The binder covers a largely helical, highly charged surface of a GIY-YIG domain-containing protein. It is an antibody Fv, with residues numbered sequentially along each chain.

Target: MYFVYILECVDGTYYTGITNKLRNRIRRHQQGKGAKYTRGRLPVILRYIEICSGKSEALKREYQIKKMKRGEKEYLIKMFDKERMKNSVYPKEL

Starting design: VH: QVQLVQSGAEVKKPGASVKVSCKASGYTFTFSRMNWVRQAPGQGLEWMGEIRPGSGKAYYDEKFQGRVTMTRDTSISTAYMELSRLRSDDTAVYYCARPNLISPIGLAYWGQGTTVTVSS VL: DIQMTQSPSFLSASVGDRVTITCRASQSIKSYLAWYQQKPEKAPKRLIYKASTLDSGVPSRFSGSGSGTEFTLTISSLQPEDFATYYCQQDDDLTRTFGQGTKLEIK

A model of the two together, with the target as the first chain:
Amino acid sequence: MYFVYILECVDGTYYTGITNKLRNRIRRHQQGKGAKYTRGRLPVILRYIEICSGKSEALKREYQIKKMKRGEKEYLIKMFDKERMKNSVYPKEL
Amino acid sequence: QVQLVQSGAEVKKPGASVKVSCKASGYTFTFSRMNWVRQAPGQGLEWMGEIRPGSGKAYYDEKFQGRVTMTRDTSISTAYMELSRLRSDDTAVYYCARPNLISPIGLAYWGQGTTVTVSS
Amino acid sequence: DIQMTQSPSFLSASVGDRVTITCRASQSIKSYLAWYQQKPEKAPKRLIYKASTLDSGVPSRFSGSGSGTEFTLTISSLQPEDFATYYCQQDDDLTRTFGQGTKLEIK
């Protein structure tokens, strides 16, 4: 099981990544041991999660999300937030 | 190439149920929510609900709550909409539709529609 | 549900005319609005998303504007293929709603 995620950086920009260990990966970003992009933009906030069945699907989805303009990423985040508030399968606390 | 191919026309009696299928191809089925929209003859578009194919979680418009069930089978990339206790005013064309994976606002791809006729 | 009201419901115009269709939301939907064109016996086609962004392949004579509660679709110079029914749709909530439609007919 893989996750595709979006982090909001301190400068308000977004970072998209994948992982099979979400908590560990987010912790590494916060410690400055993640991607070059996020190291200079700490702290980061987890804003979006999407579950994929495997790494190949997660990579395809990551590529698609990276092609989105900011407004489309904000739409994903907004709908994810609304879904969490209505007792979705996604965690309410990130 | 994205395609949404729906099951054929149905004729039903009042009180019966109908189950419409929507087979998806040309994209990863679990990456996009599947919506159902109907249109009665000479009338406007009416959103019925959506399903997240990954989780199977569905959200319905209040008008259909209790009568509609949306499901999917990810092994064959197919979404389903079942409407029960049919009435004559459920006569409509039923569409499946999904957003674009990169520009996800609105419904970019539509099935050909399935005509459901409810008559005594 | 968020109510979407279109005006006019019916519009008669000539080729070459500039036409404007208005959509009002019962509460702010920011810019989360799409416009659709539907021809008889066909599924709807999305023209515009996020209030003002044209879909790929949509002619530049189509434009959208507005935010909050009031939105417009404009066709700057009407062509024969533009006679159709037009719908707006809000996409701000998990529950989506369409306007009632505007039928655009040749004068």

At the outset, the heavy chain lies along the target helix carrying Glu57, Arg61 and Gln64 and also reaches target Glu83. The light chain covers target Lys78 and Lys82, and both chains meet around target Tyr75. All structures and outcomes here are computed predictions, untested by experiment.

## Design 1: heavy T30N and I102E

Judged against the starting design, this variant's predicted hold on the target is neither firmer nor looser. Heavy Glu102 forms a salt bridge with target Lys67 but gives up the isoleucine's contact with target Met68, and heavy Leu101 loses its backbone hydrogen bond to target Arg61. These changes may cancel out. Heavy position 30 only grazes target Glu57 either way. Neither substitution is kept.

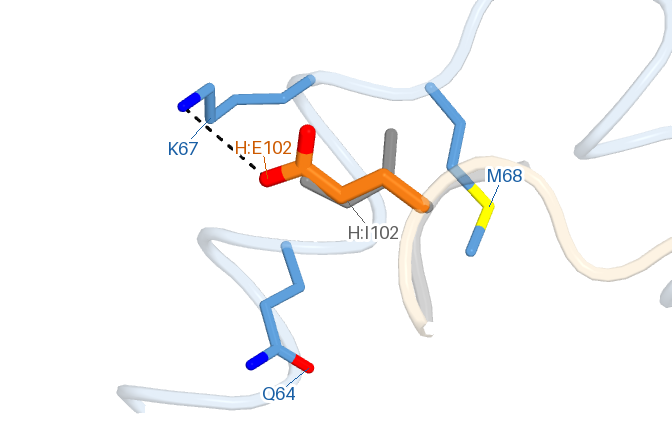
Heavy I102E beside target Gln64, Lys67 and Met68, with the old side chain gray, the new one orange and target residues blue. Dashes in these pictures mark polar contacts in a single prediction; the text counts only contacts that most of the models share.

## Design 2: heavy R33Y and L101F, light D93S

These substitutions make the Fv a far poorer predicted binder, and they are dropped. Heavy Arg33 originally hydrogen-bonds to target Tyr75, heavy Leu101 rests against target Gln64, and light Asp93 is peripheral. The variant cannot be placed reliably, so its contacts are unknown; the new rings may fit poorly.

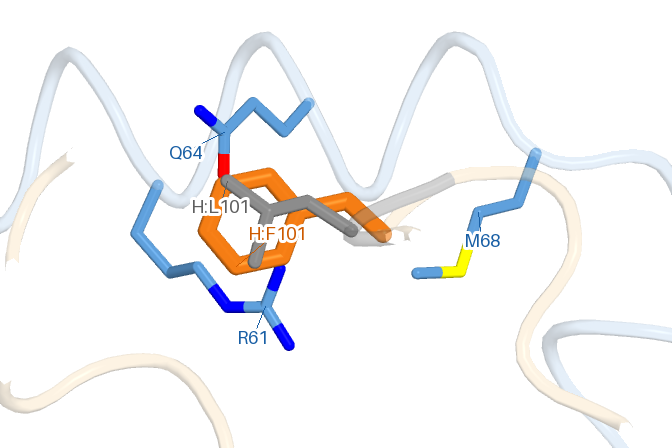
Heavy L101F, overlaid on the earlier pose, near target Arg61, Gln64 and Met68.

## Design 3: heavy R52N and L101Y

Predicted target engagement is greatly reduced, and the starting design stays. No dependable pose emerges. Asparagine cannot reproduce the salt bridge from heavy Arg52 to target Glu83, and tyrosine may crowd target Gln64, so either could contribute.

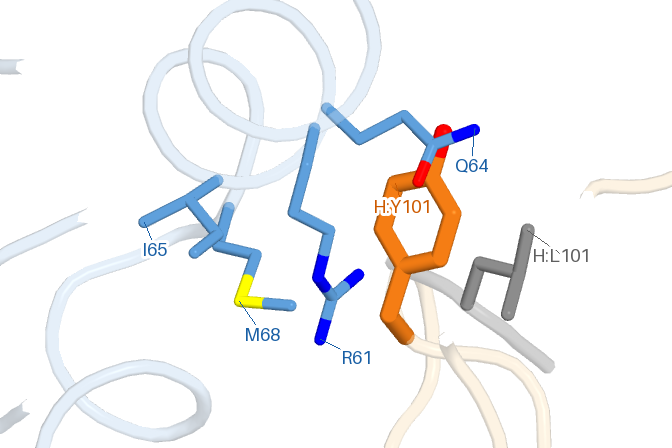
Heavy L101Y, overlaid on the earlier pose, near target Arg61, Gln64, Ile65 and Met68.

## Design 4: heavy G54V, light K30E

With this pair, predicted association is favored over the starting design. Neither original residue has a steady partner. Heavy Val54 now supplies a nonpolar surface against target Ile51, while light Glu30 forms a salt bridge with target Lys78, replacing a like charge with an opposite one. Heavy Thr28 also gains a hydrogen bond to target Lys60. Together these appear to outweigh losses elsewhere, including the backbone hydrogen bond from light Asp92 to target Lys78. Both substitutions carry forward.

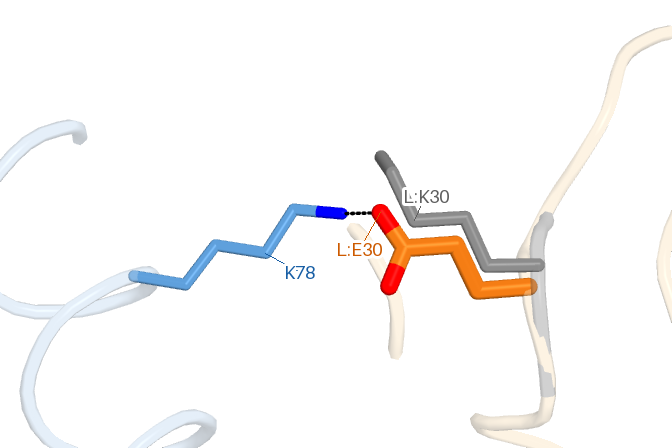
Light K30E beside target Lys78.

## Design 5: heavy L101I and P104D

With these substitutions, the Fv is predicted to bind worse than Design 4, so neither stays. Heavy Ile101 loses the backbone hydrogen bond to target Arg61 and only brushes Gln64, perhaps because this position suits leucine's shape. Heavy Asp104 gives up proline's packing against target Glu72 and Tyr75, and its charge may be unwelcome near that glutamate.

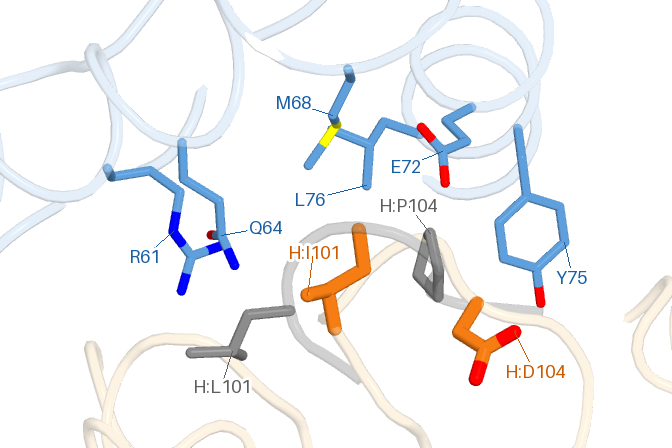
Heavy L101I and P104D with target Arg61, Gln64, Glu72 and Tyr75.

## Design 6: heavy R33F, light E30K and L94P

This variant is expected to bind far more loosely than Design 4 and is discarded. Its placement is uncertain. The substitutions remove the side chains that hydrogen-bond to target Tyr75 (heavy Arg33), pair with target Lys78 (light Glu30) and lie against target Lys82, Glu83 and Lys86 (light Leu94). Proline may also distort the light loop.

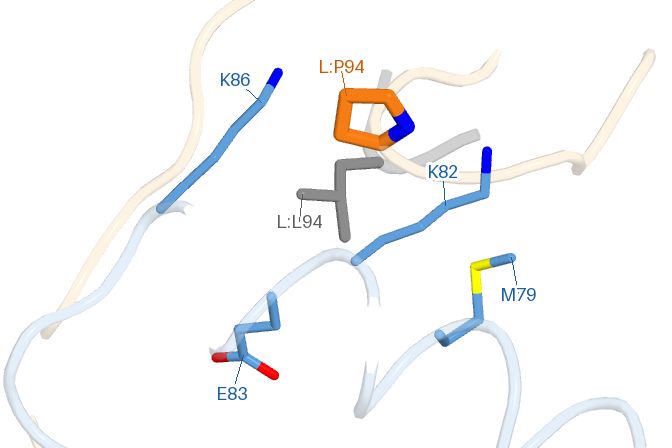
Light L94P, overlaid on the earlier pose, near target Met79, Lys82, Glu83 and Lys86.

## Design 7: heavy P53A, light D93S

Judged against the best design so far, the modelled hold is firmer, and both substitutions are kept. Their own contacts do not explain it: heavy position 53 still has no steady partner, and light position 93 still skims target Met79 and Lys82. The loops may settle differently, since heavy Thr28 and Thr30 now engage target Glu57. At target Tyr75, light Asp91 trades packing for a backbone hydrogen bond, and light Arg96 loses its hydrogen bond.

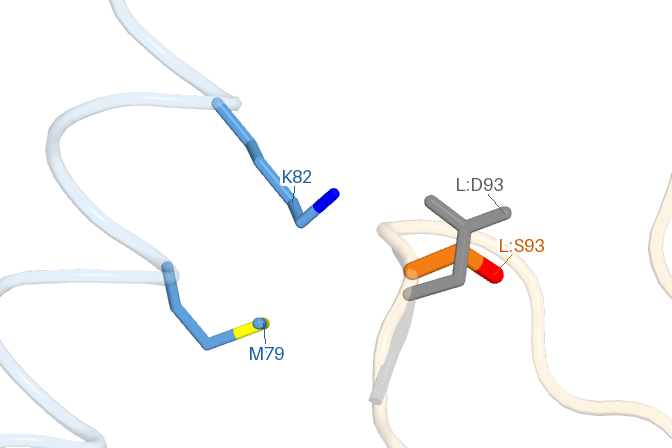
Light D93S beside target Met79 and Lys82.

## Design 8: heavy F31L, S55D and N100D

Relative to Design 7, these substitutions make a better predicted binder, and all carry forward. Heavy Leu31 retains phenylalanine's contacts with target Glu57 and Arg61 but not Lys60 or Gln64, and neither new aspartate touches the target steadily. The benefit may be indirect: heavy Arg33 gains a salt bridge with target Glu83, heavy Arg52 settles against target Tyr90, and heavy Lys57 meets target Asn87. Heavy Thr28 and Thr30 meanwhile release target Glu57.

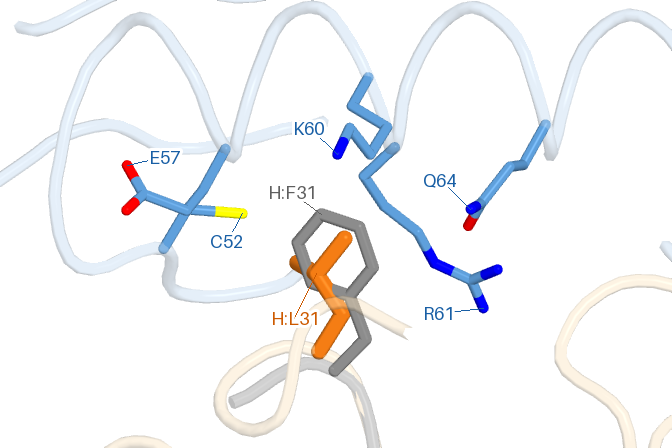
Heavy F31L with target Glu57, Lys60, Arg61 and Gln64.

## Design 9: heavy P104Q, light D91G

Computed target engagement is comparable to Design 8, which stays. Heavy Gln104 replaces proline's packing against target Glu72 with a hydrogen bond to its backbone, and lies against target Tyr75 and Leu76. Light Gly91 keeps the backbone hydrogen bond to target Tyr75 but lacks aspartate's side-chain bond. Gain and loss plausibly balance.

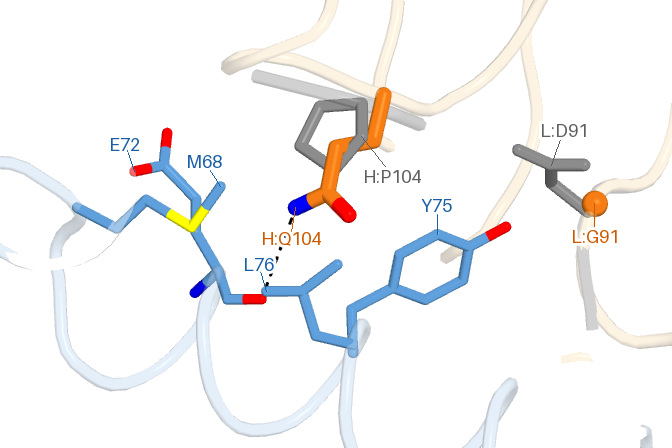
Heavy P104Q and light D91G with target Glu72, Tyr75 and Leu76.

## Design 10: heavy T28Y and R52F

Predicted association is strongly disfavored relative to the best design so far, and the pair is dropped. Heavy Phe52 touches target Glu83 but loses arginine's salt bridge to it and its contacts with target Tyr90. Heavy Tyr59 also loses hydrogen bonds to target Glu83 and Asn87. Heavy Tyr28 exchanges a hydrogen bond to target Lys60 for packing along Ser56, Glu57 and Lys60. Aromatic contact seems a poor replacement for these polar links.

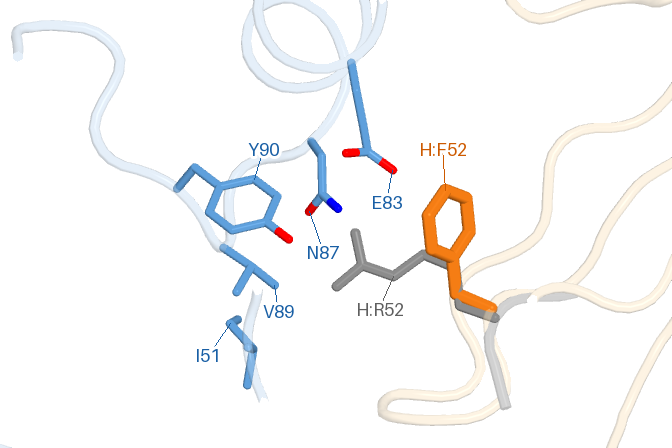
Heavy R52F with target Glu83, Asn87 and Tyr90.

## Design 11: heavy R52N, Y59W and P104D

Here the Fv ends up with far worse predicted binding, and nothing is kept. With no trustworthy pose, only the old contacts offer clues. Heavy Arg52 and Tyr59 both hold target Glu83, so replacing them probably dismantles that network, while heavy Asp104 again risks repulsion from target Glu72.

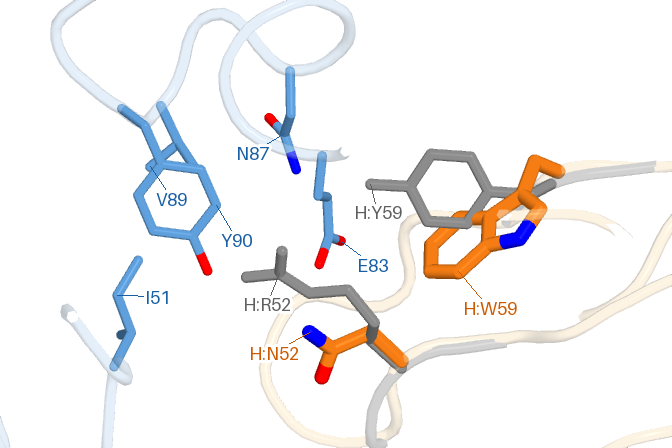
Heavy R52N and Y59W, overlaid on the earlier pose, near target Glu83, Asn87 and Tyr90.

## Design 12: heavy I105F, light L94Y

This variant is expected to bind much like Design 8 and is not adopted. Heavy Phe105 keeps isoleucine's contact with target Tyr75 and adds Glu72. Light Tyr94 keeps only target Glu83, losing Lys82 and Lys86, while light Asp91 swaps a hydrogen bond to target Tyr75 for packing. The larger rings appear tolerated without net benefit.

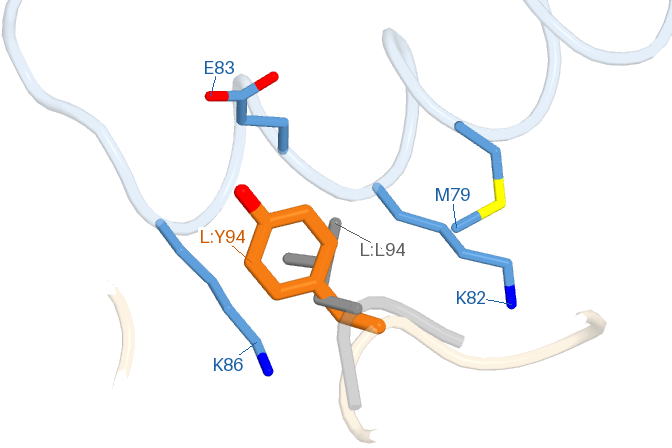
Light L94Y with target Met79, Lys82, Glu83 and Lys86.

## Design 13: heavy L101N, light D92Y and L94P

Against the best design so far, the predicted hold is far looser, and the set is discarded. Light Tyr92 rests on target Lys78 but forfeits aspartate's salt bridges to Lys78 and Lys82. Light Pro94 hardly reaches target Lys82 and Lys86, which leucine covers. Heavy Asn101 retains the backbone bond to target Arg61 but loses contact with Gln64. Lost charge pairing and packing probably both matter.

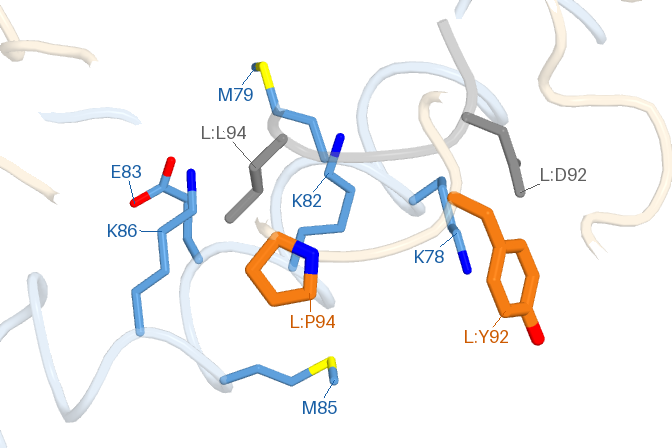
Light L94P and D92Y with target Lys78, Lys82, Glu83 and Lys86.

## Design 14: heavy L31F, V54N and A58T

Relative to Design 8, these substitutions make a poorer predicted binder, and none is kept. Heavy Phe31 regains target Lys60 and Gln64. Heavy Asn54 hydrogen-bonds to the backbone of target Ile51 but loses valine's packing across Ile51, Cys52 and Ser53, a patch that may prefer a nonpolar partner. Heavy position 58 has no steady contact either way, and light Asp92 loses its salt bridge to target Lys82.

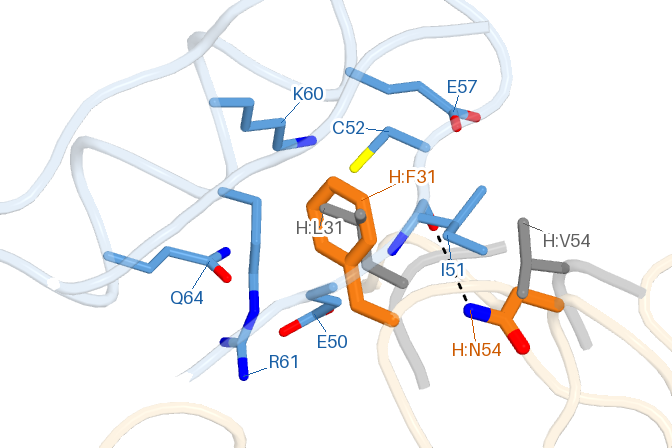
Heavy L31F and V54N with target Ile51, Cys52, Glu57, Lys60, Arg61 and Gln64.

## Design 15: heavy R33P and R52L, light L94N

Modelled target engagement falls sharply, so Design 8 stays. The variant has no reliable pose. It removes both heavy arginines that pair with target Glu83, a likely cause, and puts a polar side chain where light Leu94 lies against target Lys82, Glu83 and Lys86.

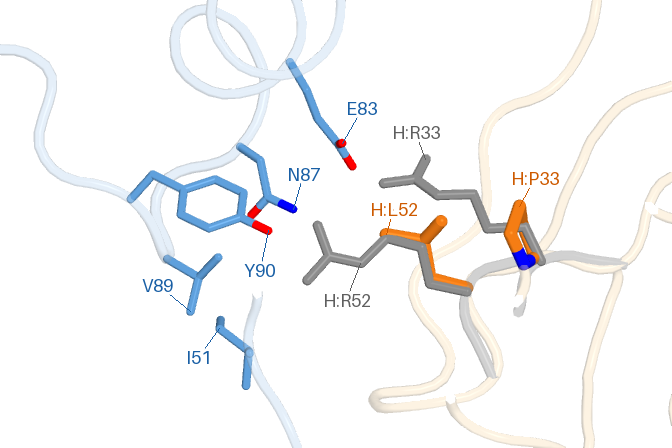
Heavy R52L and R33P, overlaid on the earlier pose, near target Glu83, Asn87 and Tyr90.

## Design 16: heavy R52W, light Y32V

With this pair, predicted association is strongly disfavored, and both are dropped. New contacts cannot be assigned with confidence. Tryptophan lacks the charge that heavy Arg52 offers target Glu83, and valine is probably too short to replace light Tyr32 against target Tyr75.

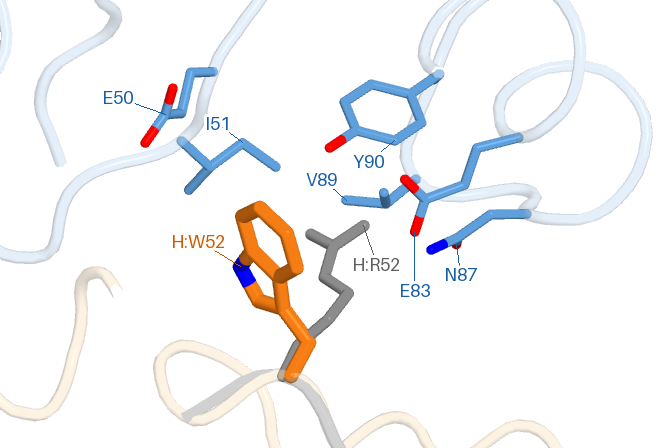
Heavy R52W, overlaid on the earlier pose, near target Ile51, Glu83, Asn87 and Tyr90.

## Design 17: heavy T28D, R33G and I105L

This variant is predicted to bind far worse than the best design so far and is set aside. Its pose is unresolved. Glycine removes the salt bridge from heavy Arg33 to target Glu83, a plausible cause, although changes to heavy Thr28, which hydrogen-bonds to target Lys60, and heavy Ile105, which touches target Tyr75, may contribute.

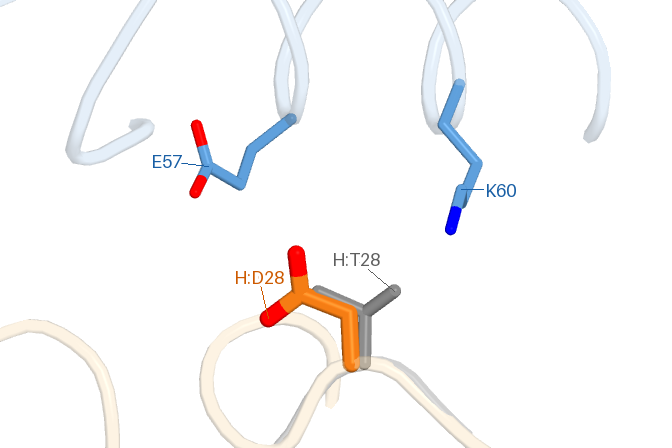
Heavy T28D, overlaid on the earlier pose, near target Glu57 and Lys60.

## The resulting design

Design 8 is the overall best, with a confidently modelled interface and far better predicted binding than the start. It carries heavy F31L, P53A, G54V, S55D and N100D, and light K30E and D93S.

Final design: VH: QVQLVQSGAEVKKPGASVKVSCKASGYTFTLSRMNWVRQAPGQGLEWMGEIRAVDGKAYYDEKFQGRVTMTRDTSISTAYMELSRLRSDDTAVYYCARPDLISPIGLAYWGQGTTVTVSS VL: DIQMTQSPSFLSASVGDRVTITCRASQSIESYLAWYQQKPEKAPKRLIYKASTLDSGVPSRFSGSGSGTEFTLTISSLQPEDFATYYCQQDDSLTRTFGQGTKLEIK

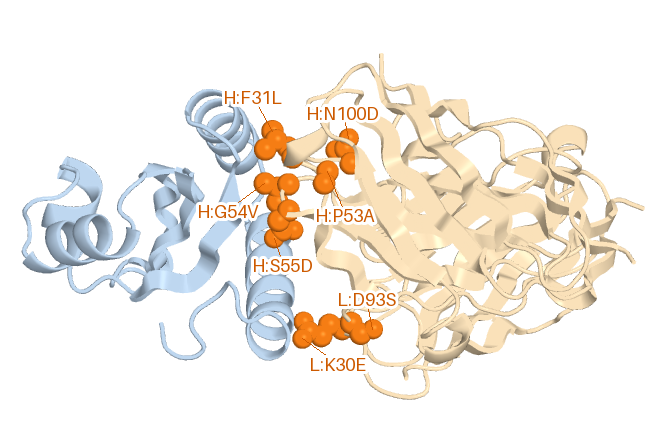
The whole final complex, with the target pale blue, the binder pale orange and side chains that differ from the start as orange spheres.

Because substitutions always come in groups, preferences at single positions are inferences. The predictions favor matching charge patch by patch: heavy Arg33 and Arg52, supported by heavy Tyr59, at target Glu83, and acidic light Glu30 and Asp92 at the target's Lys78 and Lys82 patch.

They also favor aliphatic packing, with heavy Val54 on target Ile51, heavy Leu31 on target Glu57 and Arg61, heavy Leu101 on target Gln64, and light Leu94 along target Lys82 and Lys86. Target Tyr75 stays surrounded by heavy Pro104 and Ile105 and light Tyr32 and Asp91, though glutamine at heavy 104 and phenylalanine at heavy 105 appear tolerated.

The predictions argue against aspartate at heavy 104, proline at light 94 and trading salt bridges for aromatic bulk. Above all, they favor leaving heavy Arg33, Arg52 and Leu101 in place, since every design that replaces one fares worse.